# Fitting a nanobody to a cytochrome c domain

A largely helical surface poses a chemical problem: its nonpolar side chains sit among polar groups, so a binder must cover the former without stranding the latter. Here a nanobody faces such a site on a cytochrome c domain-containing protein from Gammaproteobacteria. All structures are modeled, and every effect on binding is a prediction drawn from them, not a measurement.

Target: MIEGIEMKKYIGLLAVASMAVMNTAQAAGNIETGRALSTQCSFCHGTYGMSSSEQFPNIAGQKESYLVTQLKKYKSGDRADVTMAAIVGPLNDQNIEDLAAYFAANSTVASYDFATETLLIPYLGIGDSMFQVELKLSSPDPLTFTVSGVQER

Starting nanobody: QVQLVESGGGSVQAGGSLRLSCAASGTDLSSYIFGWFRQAPGKEREGVAALLVSEGKTYYADSVKGRFTVSLDNAKNTVYLQMNSLKPEDTALYYCAAKDVKNLFFYGLRAFDYWGQGTQVTVSA

Predicted starting complex, target first:
Amino acid sequence: MIEGIEMKKYIGLLAVASMAVMNTAQAAGNIETGRALSTQCSFCHGTYGMSSSEQFPNIAGQKESYLVTQLKKYKSGDRADVTMAAIVGPLNDQNIEDLAAYFAANSTVASYDFATETLLIPYLGIGDSMFQVELKLSSPDPLTFTVSGVQER
Amino acid sequence: QVQLVESGGGSVQAGGSLRLSCAASGTDLSSYIFGWFRQAPGKEREGVAALLVSEGKTYYADSVKGRFTVSLDNAKNTVYLQMNSLKPEDTALYYCAAKDVKNLFFYGLRAFDYWGQGTQVTVSA
Repeated sequence: MIEGIEMKKYIGLLAVASMAVMNTAQAAGNIETGRALSTQCSFCHGTYGMSSSEQFPNIAGQKESYLVTQLKKYKSGDRADVTMAAIVGPLNDQNIEDLAAYFAANSTVASYDFATETLLIPYLGIGDSMFQVELKLSSPDPLTFTVSGVQER
Repeated sequence: QVQLVESGGGSVQAGGSLRLSCAASGTDLSSYIFGWFRQAPGKEREGVAALLVSEGKTYYADSVKGRFTVSLDNAKNTVYLQMNSLKPEDTALYYCAAKDVKNLFFYGLRAFDYWGQGTQVTVSA
């Protein structure tokens, strides 16, 4: 009789703890979900956040925290723009985190990592397709690279 | 399909008030965001106000905050724009627009799918 009452109490506590862990696991931005959501952004800001219009800025490679802050301001109305409000207003906070993670990861700047001897080309256009290309240094003299990775974007 | 018909435009002296109406037909409005836009001669069209119906959330351009109020009468399927303390620079053709927020496709570069034909507001000094 007494054991049954205490068992229900402990089971309730475990359920609450499990829900709390699940909520914290979803706080970070998810690039794949951000990519799926990004279609509605690309009509104005361009494929991958690279705009072809003077009216709409590039957002590819922008700092992730800046993107989160600005999207939240559009959603709250603190940054006024009726068109962006129409796009961002229906989004929840996790959607905003996911979009920011996706666009921040779309750097357009080629970079070389001296530790791995790898040149990263984030956007290489071949026909109608865009690729991320990774080149590994194979010789410093003559300067030679080999393709070590290709990811269609 | 949603059809939008604006009314309530007219002429008023500076400091006056007008209420614009946008009668919406053809659907349940619960998944929609409504927008009010305006275009003065020789200027680009600009967003004035919006209402996200599902949350009752309103949005305003900085130039109209505190003077304009957007609202919805669900019984009449009508969105209103109450315009107070009107200024000559508020003179424009005013448009109602609507977007189903579940529809992710954009027609051209416009954020809103349905547009009214507009109603003229003229504010004299």

Numbering is sequential along each chain, not an antibody scheme. Mutations are always in the binder. Each mutant is built on the running best, initially the starting nanobody, and replaces it only if predicted to improve on it.

## 1. F106R+F112V

F106R+F112V is predicted to leave the binder holding the target far less tightly. In CDR3, F106 lies against target Q40, F43 and I87, and F112 against target A86. The mutant has no reliable pose, and either lost ring could be responsible.

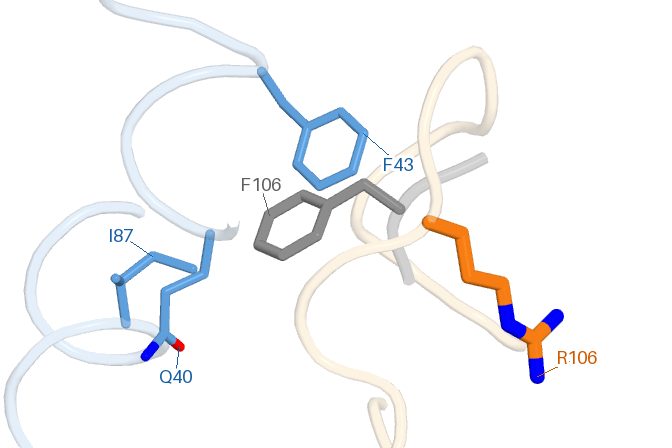
F106R overlaid on the earlier pose near target Q40, F43 and I87, with the old side chain gray, the new one orange and target residues blue. Each close-up shows one of several predicted models, with close polar atoms joined by dashes; the discussion ignores those that don't recur across predictions.

## 2. I33L+A50D

Relative to the running best, I33L+A50D sharply reduces predicted binding. I33 in CDR1 rests on target A86, while A50 in CDR2 grazes target V82. Charge beside valine could be costly, but the mutant's placement is too uncertain to tell.

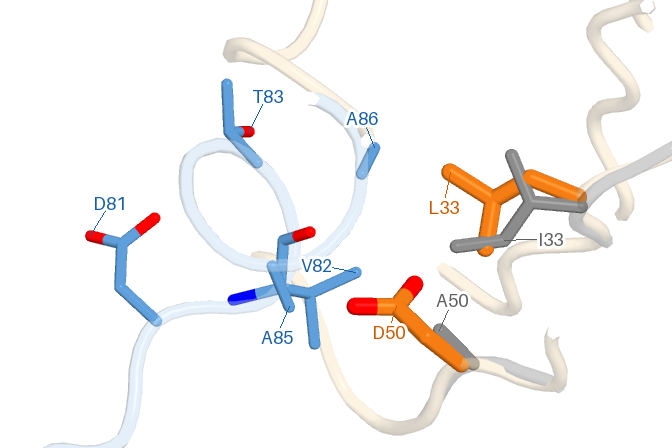
I33L+A50D overlaid on the earlier pose near target V82, A85 and A86.

## 3. I33V+Y59H

Predicted affinity for I33V+Y59H is severely compromised. Y59 in CDR2 hydrogen-bonds to the target's K75 backbone and covers K75, G77 and A85. Both replacements are smaller and may fall short of their partners, though no dependable pose emerges.

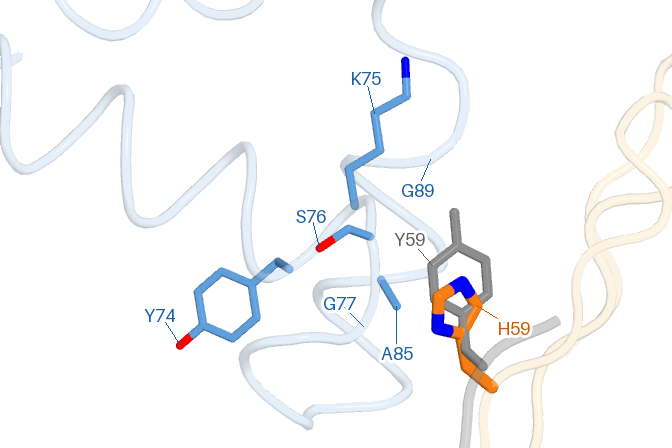
Y59H with target K75, G77 and A85.

## 4. T58P+F106L

T58P+F106L is expected to leave the binder much more weakly attached. T58 has no persistent target contact, but proline could distort CDR2 between K57 and Y59, which both hydrogen-bond to the target. With F106's ring also gone and the pose unresolved, the cause stays open.

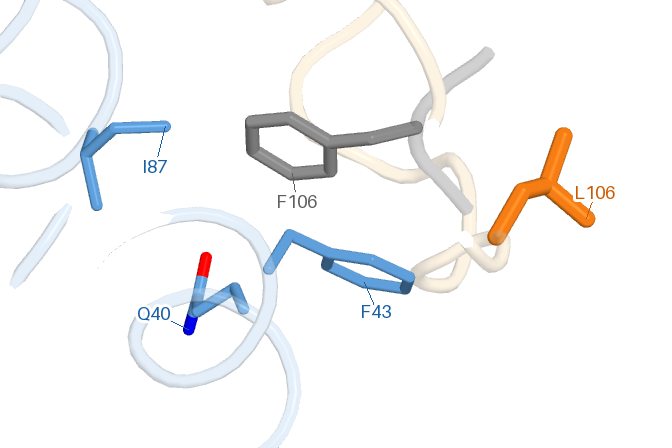
F106L overlaid on the earlier pose near target Q40, F43 and I87.

## 5. L52W+K57T

The modeled effect of L52W+K57T is a steep drop in binding. In CDR2, L52 meets target P90, and K57 hydrogen-bonds to the target's S76 backbone. Tryptophan may crowd the first spot or threonine fail to reach the second; the mutant cannot be placed confidently.

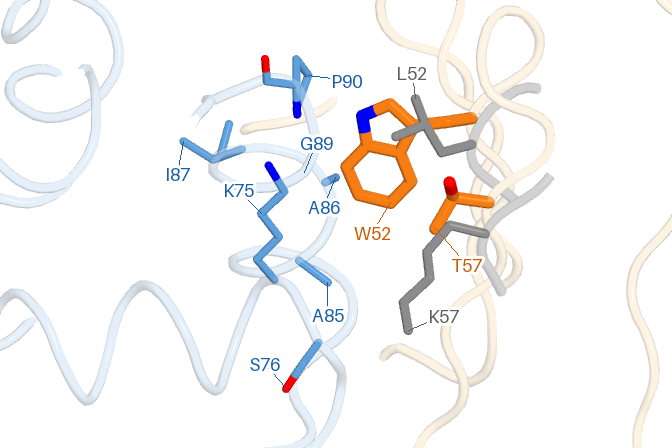
L52W+K57T with target S76, G89 and P90.

## 6. I33L

For I33L alone, predicted affinity is badly compromised. Leucine matches isoleucine in size but branches farther from the backbone, so shape may matter against target A86. No trustworthy pose remains, and this mutation could by itself account for mutant 2.

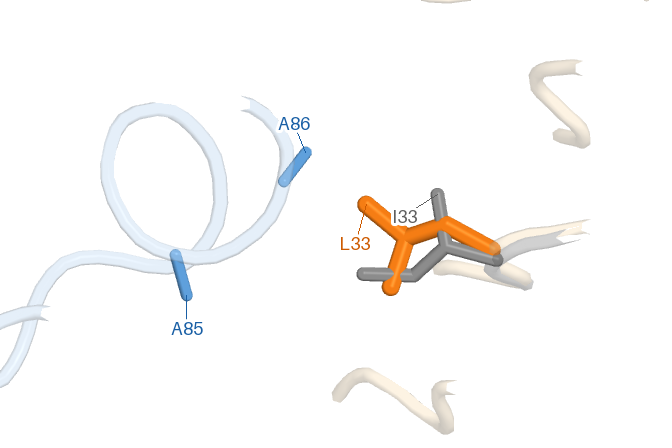
I33L overlaid on the earlier pose near target A85 and A86.

## 7. F106L

F106L probably leaves the binder gripping less tightly, according to the model. Leucine keeps none of the ring's steady contacts with target Q40, F43 and I87. The loss is milder than in mutant 4, suggesting that T58P does additional harm there.

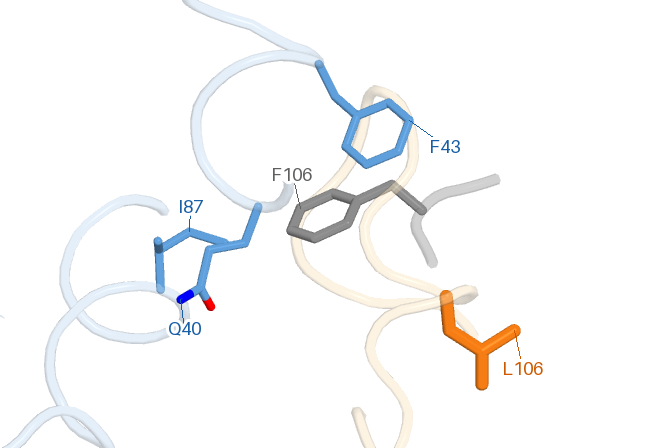
F106L with target Q40, F43 and I87.

## 8. F106E

Compared with the running best, F106E improves predicted binding. Glutamate also gives up the ring's contacts, but the binder gains others: L104 meets target L91, F105 meets target T33, and framework E44 hydrogen-bonds to target Q55.

The benefit seems indirect, perhaps because a water-loving side chain lets CDR3 settle differently. The contacts do not explain why leucine fails to do the same. F106E joins the running best.

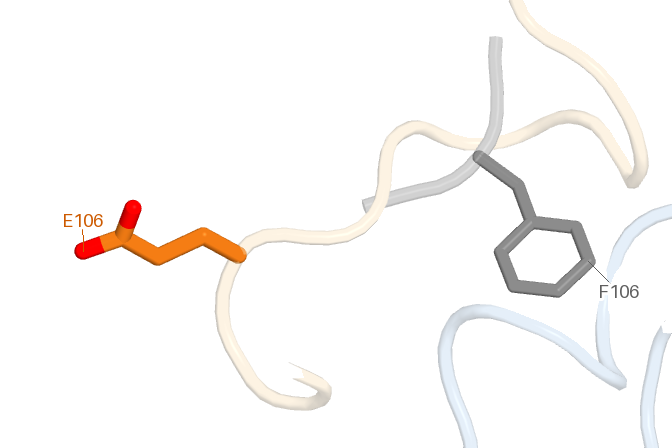
F106E, with the old binder overlaid on the new pose and no target residue close enough to draw.

## 9. F105I+Y107L

Computed affinity for F105I+Y107L falls steeply. F105 now spreads across target T33, A36 and L37, while Y107 brushes target T39 and Q40. Isoleucine may cover that helix face less well than a flat ring, but two mutations and an uncertain pose prevent a firm assignment.

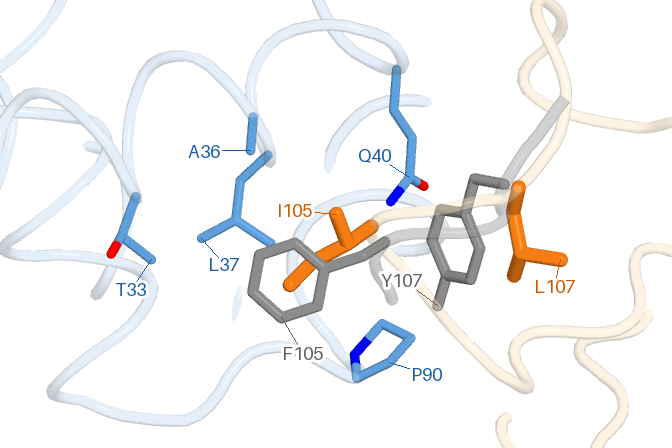
F105I+Y107L with target T33, A36, L37 and Q40.

## 10. V101W+A111T

V101W+A111T is predicted to loosen the binder's hold greatly. W101 still meets target P90, and T111 keeps target I87 while adding T83, but binder L104 loses target L91. The extra bulk may displace the middle of CDR3.

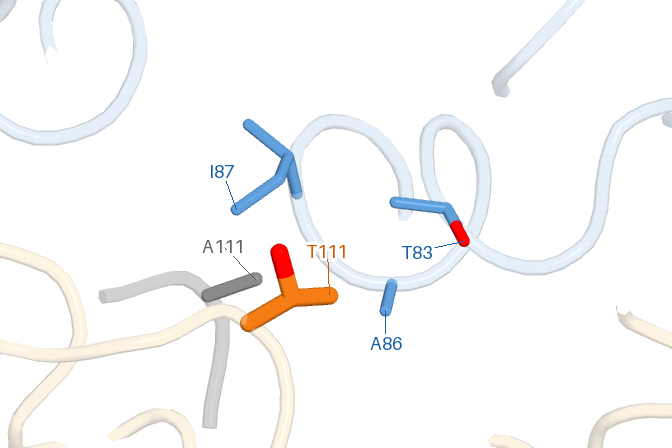
A111T with target T83, A86 and I87.

## 11. L109M

What L109M does to predicted binding is reduce it drastically. L109 by now only skims target F43, and methionine makes no lasting contact. Meanwhile, binder F105 trades target T33 and A36 for L91, which binder L104 loses. This suggests that L109 helps shape CDR3.

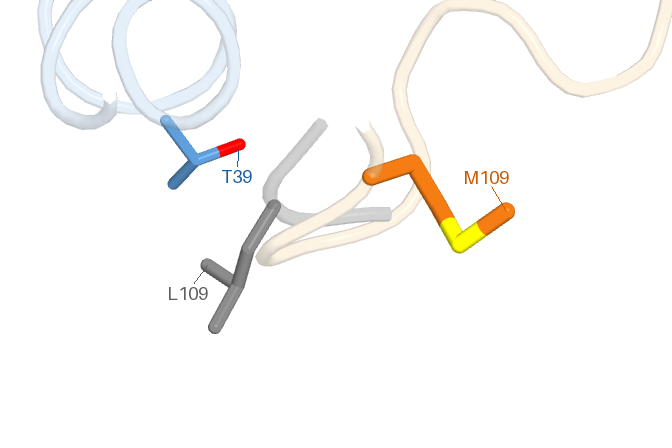
L109M with target T39.

## 12. Y59W+Y107F

Modeled affinity for Y59W+Y107F is heavily compromised. W59 preserves the hydrogen bond to the target's K75 backbone but exchanges target G77 for G89, and F107 settles against target T39. Binder K57 loses its hydrogen bond to target S76, possibly because the larger ring at 59 shifts CDR2.

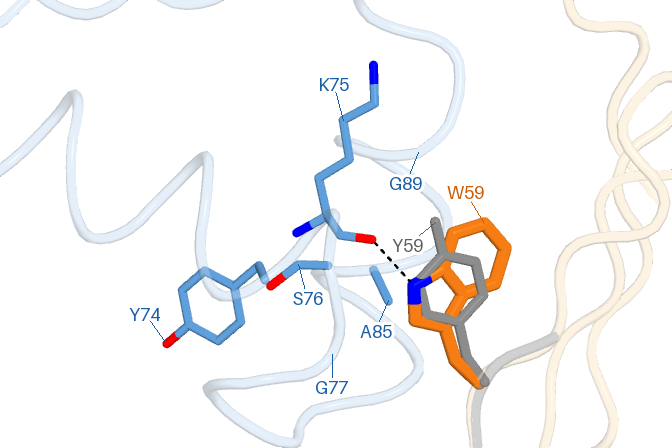
Y59W with target K75, G77, A85 and G89.

## 13. L104I

L104I is expected to leave the binder holding more tightly. Isoleucine keeps leucine's contact with target L91, adds target L37, and hydrogen-bonds through its backbone to target Q40. Branching nearer the backbone plausibly suits the space between those leucines. L104I is carried forward alongside F106E.

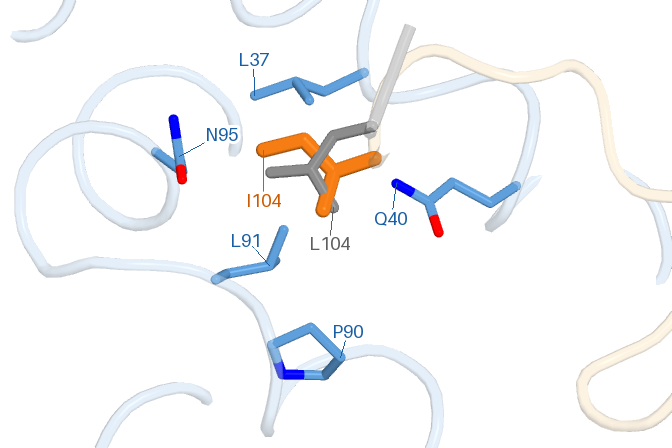
L104I with target L37, Q40 and L91.

## 14. I33M

I33M does essentially nothing to predicted binding. Flexible methionine keeps target A86 and also reaches P90, so an added contact need not bring a gain. The running best retains I33.

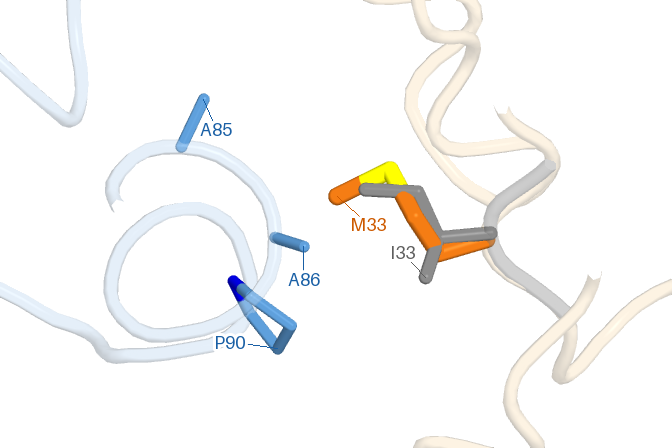
I33M with target A85, A86 and P90.

## 15. K57H

Predicted affinity for K57H is greatly diminished. Lysine lies along target S76 and hydrogen-bonds to its backbone, whereas histidine holds no contact. Lysine's reach is the likely difference, which would also fit the short threonine in mutant 5.

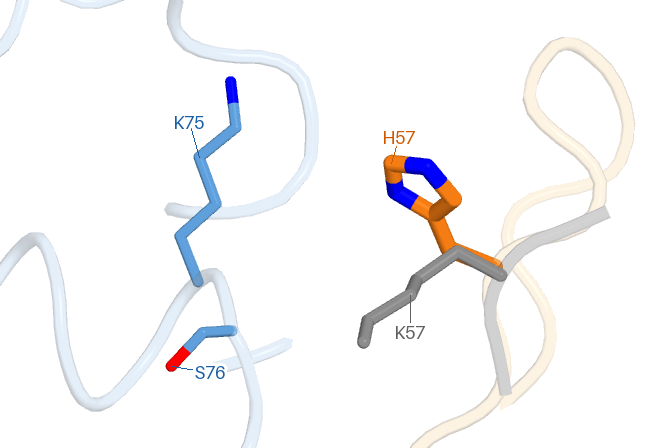
K57H with target K75 and S76.

## 16. I33F+Y107P

I33F+Y107P probably leaves the binder more tightly bound in the model. F33 covers target A85 as well as A86, and P107 keeps tyrosine's contact with target T39. Binder A50 now sits against target V82, while binder A111 loses target I87.

A flat ring may suit the small alanines, and proline may stiffen CDR3, but neither mutation is tested alone. Both enter the running best.

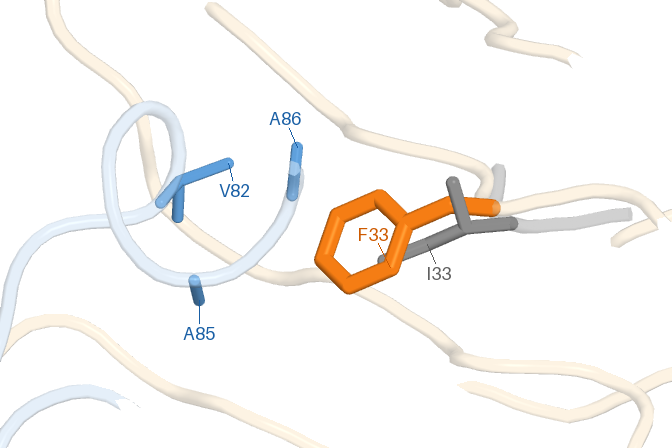
I33F with target V82, A85 and A86.

## 17. Y59Q+R110F

Against the running best, Y59Q+R110F cuts predicted binding sharply. Glutamine can hydrogen-bond but lacks the ring that covers target K75, G77 and A85. R110, in CDR3, only lightly meets target F43. Without a credible pose, their effects cannot be separated.

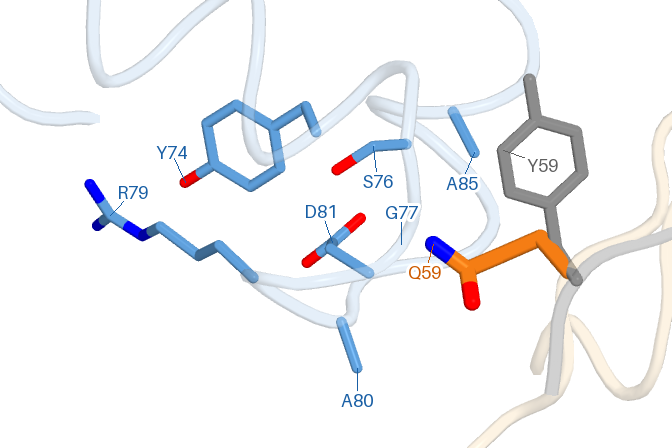
Y59Q with target S76, G77 and A85.

## 18. Y59E+V101S

Expected affinity for Y59E+V101S is far lower. Glutamate ordinarily cannot donate a hydrogen bond to a backbone carbonyl as tyrosine can, and serine offers target P90 less nonpolar surface than valine. Either could matter, and the pose is again undetermined.

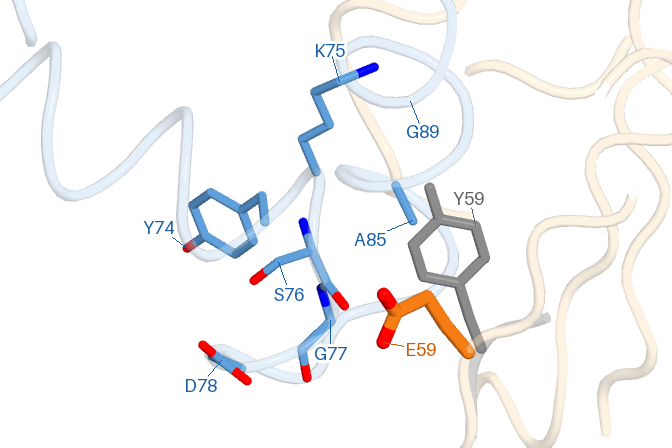
Y59E overlaid on the earlier pose near target K75, G77 and A85.

## What this target wants

The overall best is mutant 16, carrying I33F+L104I+F106E+Y107P. It is predicted to bind far better than the start, with a confidently modeled interface.

Final nanobody: QVQLVESGGGSVQAGGSLRLSCAASGTDLSSYFFGWFRQAPGKEREGVAALLVSEGKTYYADSVKGRFTVSLDNAKNTVYLQMNSLKPEDTALYYCAAKDVKNIFEPGLRAFDYWGQGTQVTVSA

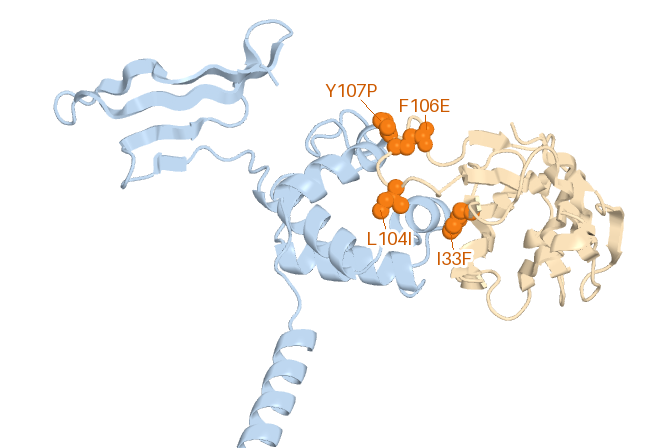
The final complex, target pale blue and binder pale orange, with side chains that differ from the start as orange spheres.

The predictions favor nonpolar cover for target V82, A85, A86 and P90. Binder F33 and F112 lie over the alanines, framework F37 and CDR2's A50 meet V82, and L52 and V101 meet P90. Position 33 accepts isoleucine, methionine and, alongside P107, phenylalanine.

At the target's K75 and S76 backbone, they favor the long K57 and aromatic Y59 as hydrogen-bond donors. Every mutant replacing either fares much worse, although Y59 is never changed alone.

In CDR3, they favor branched I104 between target L37 and L91, and aromatic F105 across target T33, A36 and L37. The backbones of these two residues hydrogen-bond to target Q40 and T39, respectively. Glutamate suits position 106 despite making no steady contact, with P107 beside target T39 and leucine retained at 109.

The clearest mutations to avoid are I33L, K57H, F106L and L109M, each predicted to weaken binding by itself. Adding bulk at 101 and 111 together is also disfavored, and even a conservative swap deserves caution if it disturbs its neighbors' contacts.